# Designing a nanobody against an HTH-like domain

The target is an HTH-like domain-containing protein from Bacillota.

Target sequence: MTEYQLAMILKDMYQKGEVCREQTTMIHLFGIKYSSSIRDYGLSIKKILEYAQLPESYKTEINKGMKLSKYVVAK

Starting nanobody, numbered sequentially along the chain: QVQLQESGGGLVQAGGSLRLSCAASGSSRIPLVMGWYRQAPGKQRELVAHSASDGDTNYADSVKGRFTISRDNAKNTVYLQMNSLKPEDTAVYYCNALDYSDYTLAEDYWGQGTQVTVSS

Co-folded model of the target and the binder:
């Protein structure tokens, strides 16, 4: 898994969340689902957001999802 | 399971051209991202180009203007047209594909690689 690949996943999830006004929820869900990929491959959240054309400030929301991944799994 | 098969590598003189192909099989859906990476001896694997299913592309700075990625979604195939080749382009070129859906964790897959050698 690479930053560009995860960015395209995040971009798709974010866009689908926009339909339902759940954009932040989808960023959290991304962090839950892909926390292991980000950590295990040493990937930069900054580069992921840059490739996805999303604000760097969303790093906080991705980190919240990654912390939740210790306690929850996505359905 | 997704299988990736590269072809088109070989030996070429500096200034020459090659076209790489990579066919994906074993999936019923179009990969979200297909792309090319390369690894020269003693160096880390590096990005060459990506192509997303929505038409987005991304290139390493070292290949911009010389290499063109394209894909045929009907054949699940990605192509890399390499023009104006330089000795520093010598590497094993790897195809990569991202299998993704709303309902499963995404997985990426790698080909076995094809050697490109550019002689001076």
């Amino acid at each position: 898994m690479t930053e560009y690949q995860l960015a395209m996943i995040l971009k798709d999830m974010y866009q689908k969340g926009e339909v339902c006004r759940e954009q932040t929820t989808m960023i959290h869900l991304f962090g839950i689902k892909y926390s292991s990929s980000i950590r295990d491959y040493g990937l930069s959240i900054k580069k992921i957001l840059e490739y996805a054309q999303l604000p760097e400030s969303y790093k906080t929301e991705i980190n919240k999802g990654m912390k939740l991944s210790k306690y929850v799994v996505a359905k | 399971q997704v299988q990736l098969q590269e072809s088109g590598g070989g030996l070429v003189q500096a200034g020459g051209s090659l076209r790489l192909s990579c066919a994906a099989s074993g999936s019923s859906r179009i990969p979200l991202v297909m792309g090319w990476y390369r690894q020269a001896p003693g160096k880390q694997r590096e990005l060459v180009a990506h192509s997303a299913s929505d038409g987005d592309t991304n290139y390493a700075d070292s290949v911009k203007g010389r290499f063109t990625i394209s894909r045929d979604n009907a054949k699940n195939t990605v192509y890399l047209q390499m023009n104006s080749l330089k000795p520093e382009d010598t590497a094993v070129y790897y195809c990569n594909a991202l299998d993704y859906s709303d309902y499963t964790l995404a997985e990426d897959y790698w080909g076995q690689g094809t050697q490109v050698t550019v002689s001076s």

All structures and binding outcomes here come from computer prediction, not measurement.

## CDR2 and CDR3 of the nanobody

What does Asp56→Glu/Tyr100→Ser do to the starting design? The binder's Asp56 hydrogen-bonds to target Tyr4, while its Tyr100 rests on target Ile9 and Asp12 and hydrogen-bonds to the latter.

Result: Predicted affinity decreases. Glu56 finds a salt bridge with target Lys11 and a hydrogen bond to Gln53, but Ser100 holds nothing steadily. The new polar contacts may not repay the loss of the ring and the original hydrogen bonds.

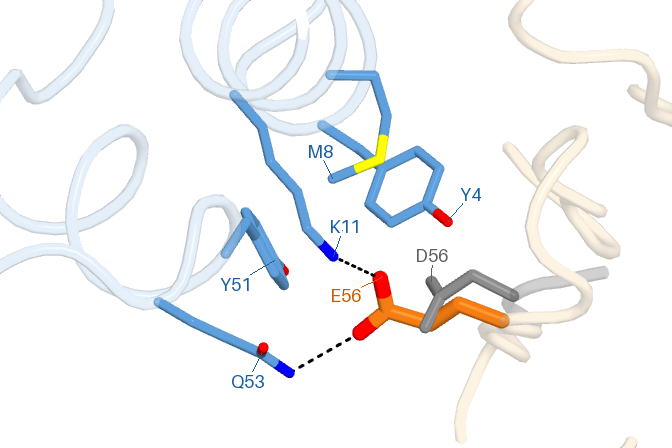
Asp56→Glu near target Tyr4, Lys11 and Gln53, with the old side chain gray, the new one orange and target residues blue. These views use one predicted model apiece and draw its polar contacts as dashes; the text follows the consensus of the predictions, so the two can differ.

How does Leu98→Phe fare? In CDR3, Leu98 sits against target Met1, Gln5 and Ile9.

Result: The variant has lower predicted affinity. The nanobody docks differently, with Phe98 against target Lys16 and Met26, suggesting that the ring fits the original site poorly in this background.

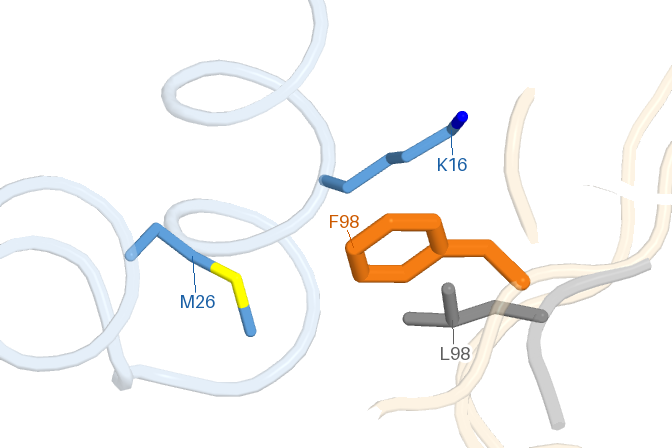
Leu98→Phe near target Lys16 and Met26, with the old binder laid onto the new pose.

What about Leu98→Tyr/Tyr100→Gly? Both original side chains touch target Ile9.

Result: Predicted affinity decreases sharply, and no reliable binding pose emerges. Adding a hydroxyl at a largely nonpolar site and removing the nearby ring could each contribute.

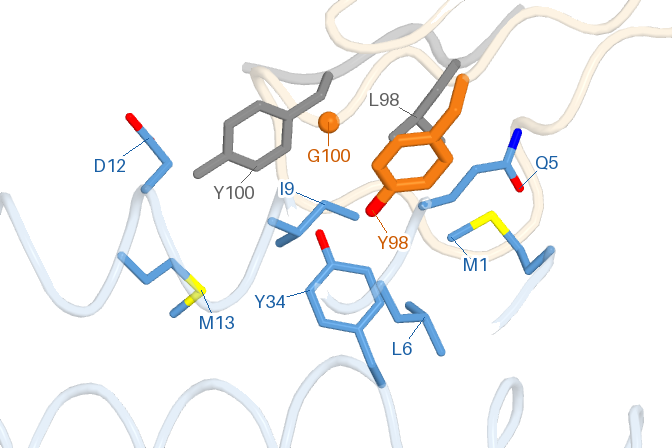
Leu98→Tyr/Tyr100→Gly laid onto the earlier pose, near target Gln5, Ile9 and Asp12.

What follows from Asn58→Thr in CDR2, where the asparagine lies against target Tyr4?

Result: Predicted affinity goes down. Thr58 still touches target Tyr4, but binder Ala52 loses target Met8 and binder Tyr100 loses target Ile9. The branched side chain may shift how the nanobody sits.

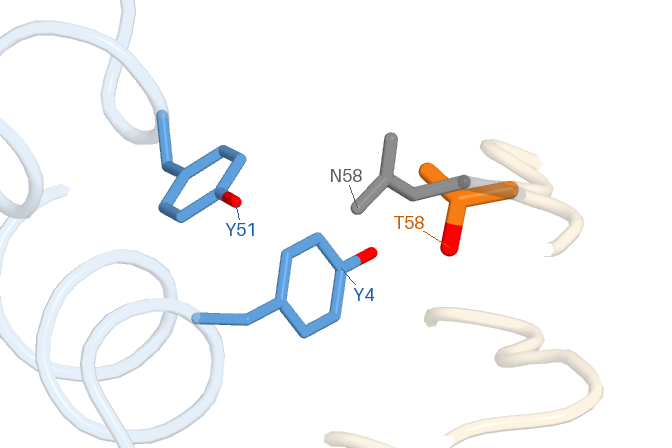
Asn58→Thr beside target Tyr4 and Tyr51.

What happens with Leu98→Met/Asp102→Arg? Leu98 covers target Met1, Gln5 and Ile9, and Asp102 forms a salt bridge with target Lys16 while lying near the like-charged Asp12.

Result: There is a large decrease in predicted affinity, with no dependable pose. Arginine could be repelled by the target lysine, though the flexible methionine may share the blame.

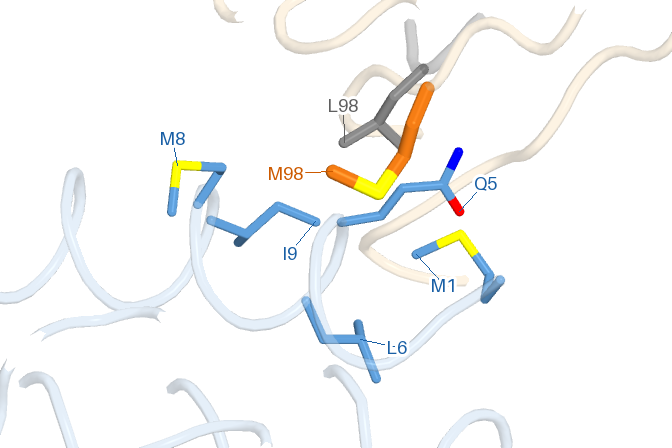
Leu98→Met laid onto the earlier pose, near target Met1, Gln5 and Ile9.

How does Asn96→Trp behave? At the base of CDR3, Asn96 hydrogen-bonds to target Gln5.

Result: Predicted affinity falls steeply, and the docking becomes uncertain. Tryptophan is probably too bulky to replace this small polar partner.

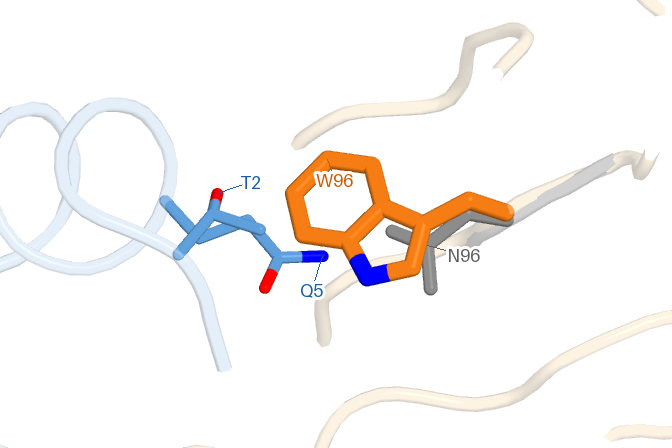
Asn96→Trp laid onto the earlier pose, near target Thr2 and Gln5.

## CDR1 and CDR3 of the nanobody

What is the effect of Val33→Ile/Asp108→Asn? Val33 touches target Tyr4 and Met8, and Asp108 lies against target Met1, hydrogen-bonding to its backbone.

Result: A decrease in predicted affinity follows. Ile33 additionally reaches target Gln5, and Asn108 leaves Met1 to hydrogen-bond with that same glutamine. Binder Asn96 loses its own bond to it, so the mutations may disrupt an arrangement that already fitted.

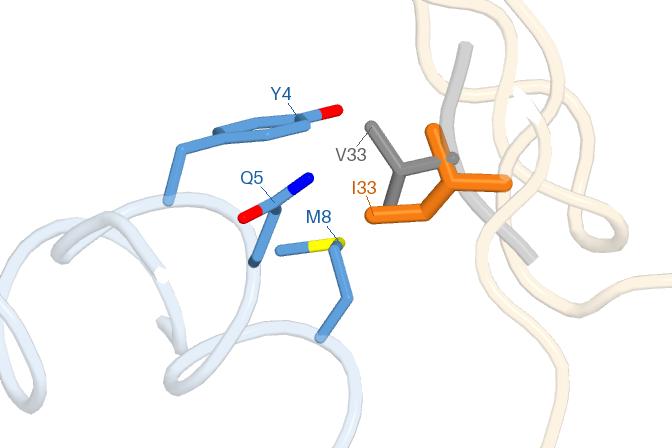
Val33→Ile beside target Tyr4, Gln5 and Met8.

Where does Leu32→Phe/Tyr100→Asp lead? Leu32 nestles against target Met8 and Ile9, and Tyr100 spans target Ile9 and Asp12.

Result: Predicted affinity decreases, and the pose is too uncertain to read. Asp100 would face the like charge of target Asp12, and Phe32 might add crowding.

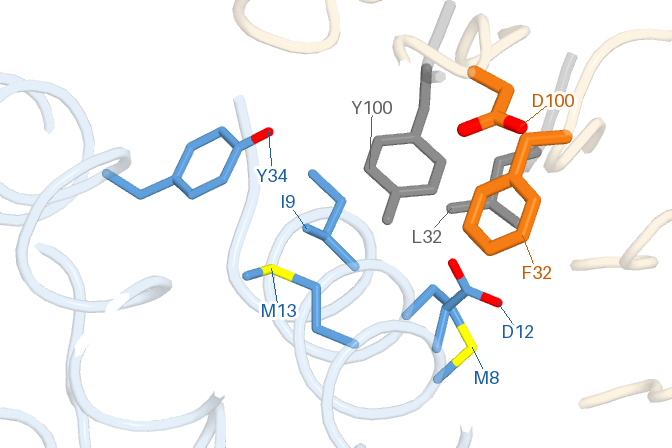
Leu32→Phe/Tyr100→Asp near target Met8, Ile9 and Asp12.

What does Ser101→Asn do, at a CDR3 position with no stable contact to the target?

Result: Predicted affinity increases, making this the best design so far. Asn101 has no lasting contact either, so it may act through the loop's shape. Binder Thr104 gains a backbone hydrogen bond to target Lys33, and binder Leu32 trades target Met8 for Asp12. Binder Tyr100 loses target Ile9, while binder Asp102 escapes the like charge of target Asp12.

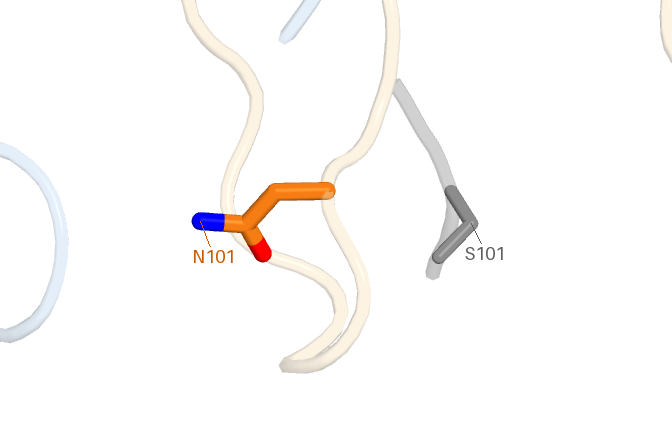
Ser101→Asn with the old binder laid onto the new pose, and no target residue near enough to draw.

## Around target Tyr4, Met8 and Ile9

With Asn101 carried forward, how does Leu98→Phe fare? The leucine now touches target Gln5 and Ile9.

Result: Predicted affinity decreases sharply. The pose changes again, placing Phe98 against target Lys16 and Met26, so Asn101 apparently does not make room for the ring.

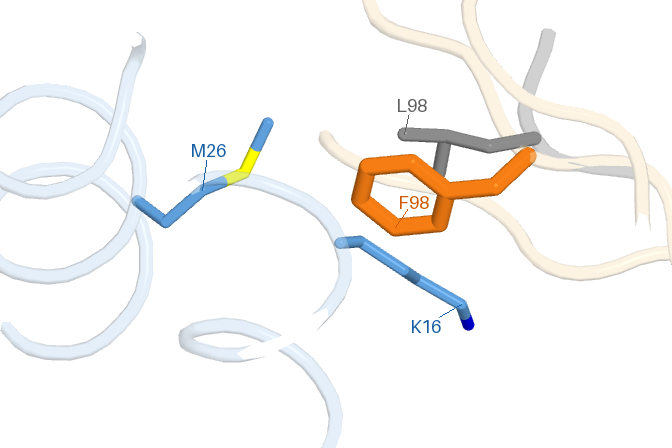
Leu98→Phe beside target Lys16 and Met26, with the old binder overlaid on the new pose.

What about Asn58→His/Leu98→Phe? Asn58 only grazes target Tyr4, while Leu98 meets target Gln5 and Ile9.

Result: This variant also shows a large drop in predicted affinity, and yields no trustworthy pose. Phe98 alone is costly in this background, so the histidine's part is unclear.

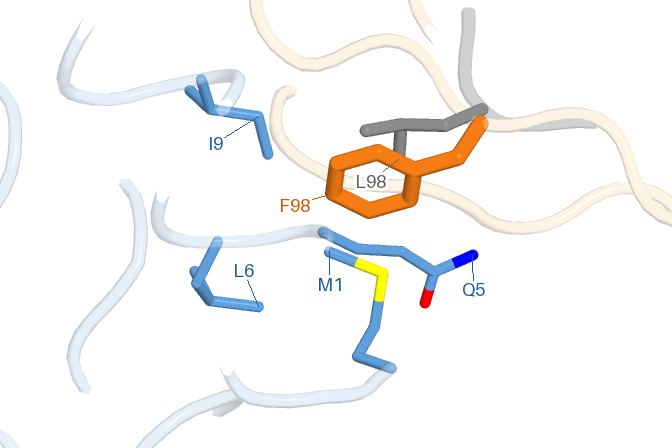
Leu98→Phe laid onto the earlier pose, near target Met1, Gln5 and Ile9.

What comes of Asn58→His/Ala106→Ile? Asn58 brushes target Tyr4, and Ala106 touches target Ile9 and Tyr34, with a backbone hydrogen bond to the tyrosine.

Result: Predicted affinity decreases greatly. His58 meets target Tyr4 and Tyr51, but Ile106 keeps only Ile9. Binder Val33 loses target Tyr4, and binder Thr104 loses its bond to target Lys33. Together, the larger side chains may push their neighbors out of place.

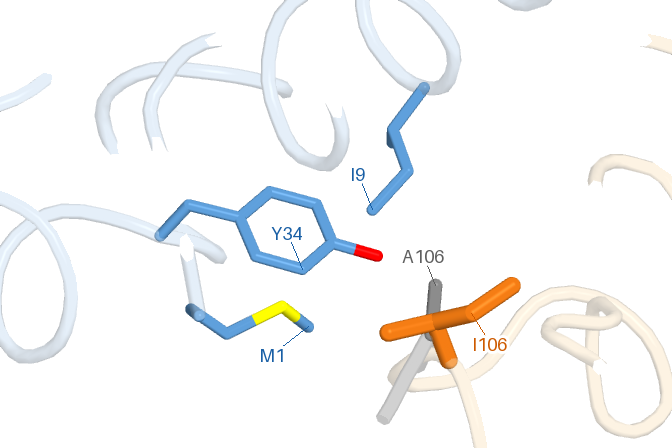
Ala106→Ile near target Met1, Ile9 and Tyr34.

And Leu98→Phe/Ala106→Ile? Both original residues contact target Ile9, with Leu98 also on target Gln5 and Ala106 on target Tyr34.

Result: Predicted affinity is essentially unchanged, and the variant is not kept. In a different pose, Phe98 meets target Lys16 and Met26, while Ile106 meets target Met13, Leu29 and Lys33. This added nonpolar contact may offset the cost of Phe98 alone.

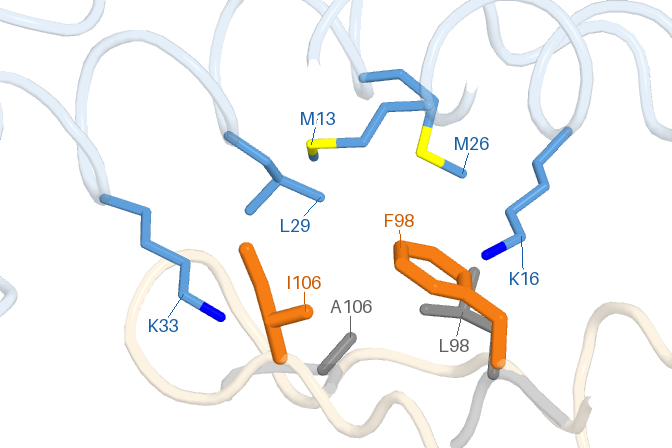
Ala106→Ile/Leu98→Phe near target Met13, Lys16, Met26, Leu29 and Lys33, with the old binder laid onto the new pose.

What does Ala52→His change in CDR2, where the alanine's methyl group rests on target Met8?

Result: Predicted affinity decreases steeply. His52 only skims target Met8 and Asp12. Binder Tyr37, Leu47 and His50 gain contacts, but Val33 and His50 lose target Tyr4, and Leu32 loses target Ile9. The site probably needs a small residue for the surfaces to meet closely.

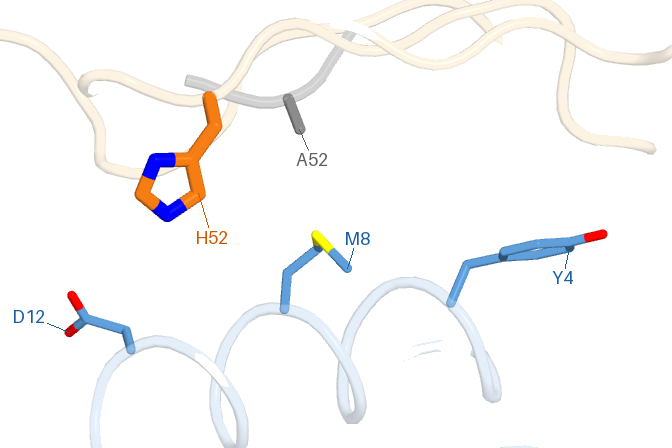
Ala52→His near target Tyr4, Met8 and Asp12.

How does Leu98→Phe/Asp108→Gln turn out? Leu98 lies on target Gln5 and Ile9, and Asp108 makes only slight contact with target Met1 and Gln5.

Result: Predicted affinity increases, and this becomes the best design so far. Phe98 now occupies the original site, against target Met1, Gln5 and Ile9. Binder Leu32 regains target Met8 and Tyr100 reaches target Ile9 and Met13, although binder Thr104 and Ala106 lose their backbone hydrogen bonds. Since Phe98 alone does poorly, Gln108 seems to help accommodate it, though its own faint contacts do not explain how.

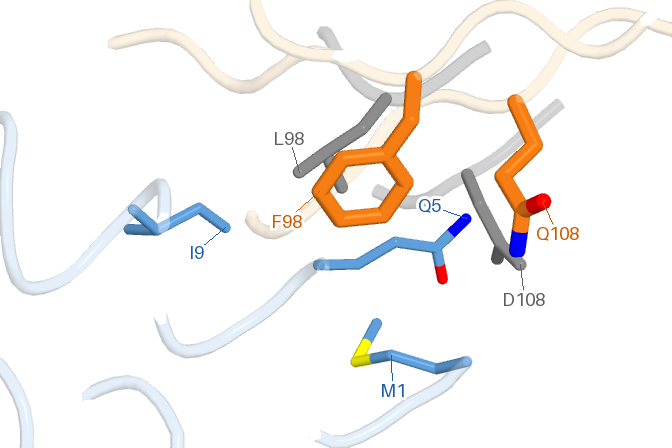
Leu98→Phe/Asp108→Gln beside target Met1, Gln5 and Ile9.

## Around target Met1, Lys11 and Tyr34

With Phe98 and Gln108 retained, what does Arg29→Ser/Ala106→Ile do? Arg29 in CDR1 has no consistent target contact, and Ala106 now just grazes target Met1.

Result: Predicted affinity rises, and both mutations join the best design so far. Ser29 stays out of steady contact, while Ile106 settles against target Met1 and Tyr34. Binder Tyr37 and His50 engage target Gln5, and binder Asp102 forms a salt bridge with target Lys33. Isoleucine plausibly fills a gap present in this background, but Ser29 may also contribute.

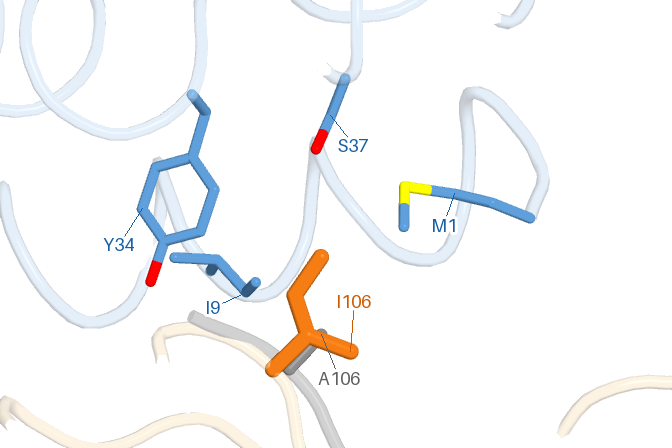
Ala106→Ile among target Met1, Ile9, Tyr34 and Ser37.

What happens with Phe98→Tyr/Asp102→Glu? Phe98 covers target Met1, Gln5 and Ile9, and Asp102 pairs with target Lys33.

Result: The decrease in predicted affinity is large. Tyr98 loses target Met1, Glu102 only brushes target Lys33 and Lys75, and binder Asn96 loses its bond to target Gln5. Both changes are chemically modest, which suggests that at least one site needs a precise fit.

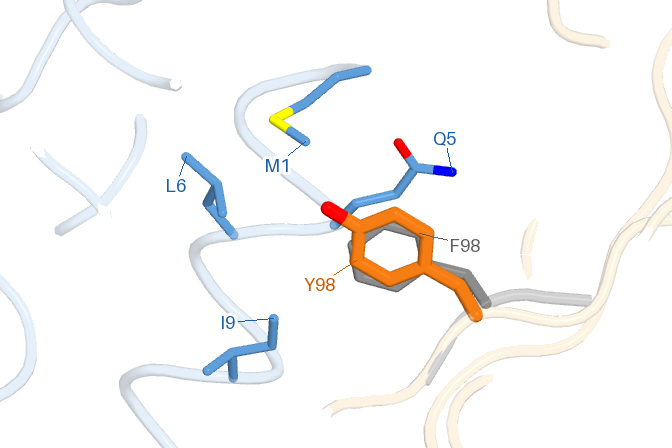
Phe98→Tyr near target Met1, Gln5, Leu6 and Ile9.

What about Asp54→Glu/Leu105→Lys? Asp54 forms a salt bridge with target Lys11. Leu105 lies against target Lys33 and Tyr34, with a backbone hydrogen bond to the latter.

Result: Predicted affinity drops sharply. Glu54 preserves its salt bridge, but Lys105 loses steady contact, and binder Asp102 parts from target Lys33. A positive charge beside that lysine is the likelier cause, though it is not tested alone.

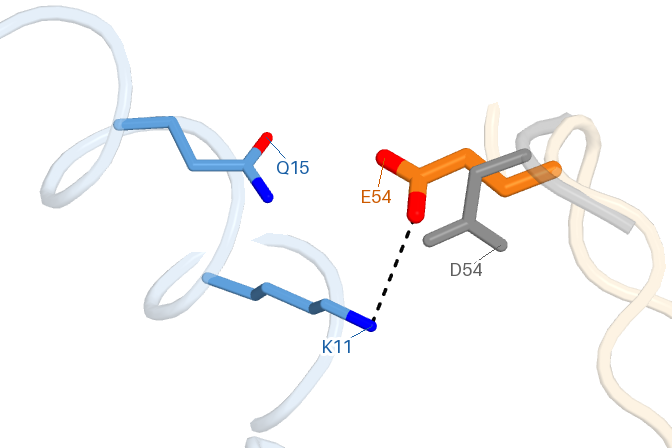
Asp54→Glu near target Lys11 and Gln15.

How does Asp54→Glu/Ile106→Arg fare? Asp54 pairs with target Lys11, while Ile106 touches target Met1 and Tyr34.

Result: Predicted affinity decreases greatly, leaving no credible pose. Arginine probably suits this nonpolar site poorly, but Glu54 appears in both this variant and the previous one and cannot be cleared.

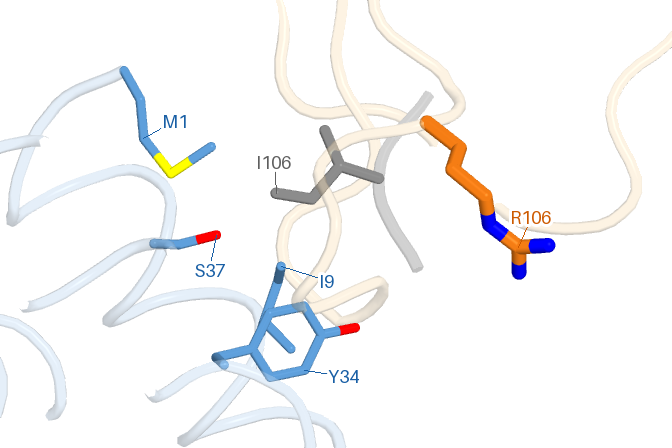
Ile106→Arg laid onto the earlier pose, near target Met1, Ile9 and Tyr34.

## The interface as a whole

The best design overall carries Arg29→Ser/Leu98→Phe/Ser101→Asn/Ala106→Ile/Asp108→Gln. Its predicted affinity is far higher than the starting design's, and its interface is modelled with confidence.

Final sequence: QVQLQESGGGLVQAGGSLRLSCAASGSSSIPLVMGWYRQAPGKQRELVAHSASDGDTNYADSVKGRFTISRDNAKNTVYLQMNSLKPEDTAVYYCNAFDYNDYTLIEQYWGQGTQVTVSS

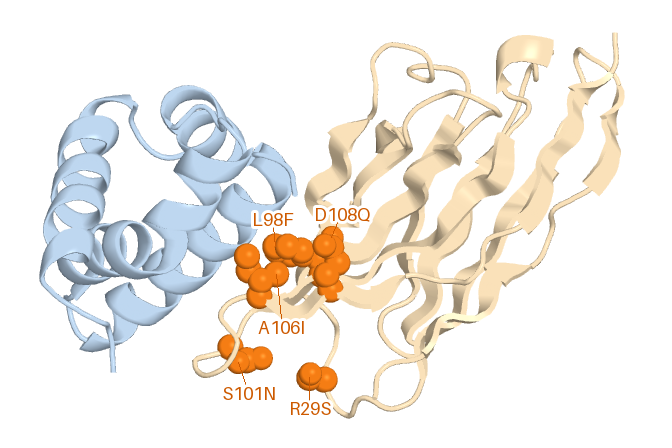
The final complex, with the target pale blue, the binder pale orange and side chains that differ from the start as orange spheres.

The predictions favor close nonpolar coverage of target Met1, Tyr4, Met8, Ile9 and Tyr34. Binder Leu32, Val33 and a small Ala52 surround the Met8 patch, Phe98 and Tyr100 cover Ile9, and Leu105 and Ile106 meet Tyr34. Phe98 is favored only alongside Gln108, and Ile106 is part of a gain only once both are present, in a variant that also brings Ser29. Asn101 helps without steady contact of its own.

Polar partners complete the modelled interface. Binder Tyr37, Asn96 and Gln108 hydrogen-bond to target Gln5, Asp56 to target Tyr4, and Tyr100 to target Asp12. Binder Asp54 and Asp102 pair with target Lys11 and Lys33, and Asn58 rests on target Tyr4 and Tyr51.

The predictions disfavor bulky residues at binder positions 52 and 96, and threonine at 58. With less certainty, because these mutations come in pairs, they also argue against removing the ring at 100, using tyrosine at 98, or placing positive charges at 102, 105 or 106.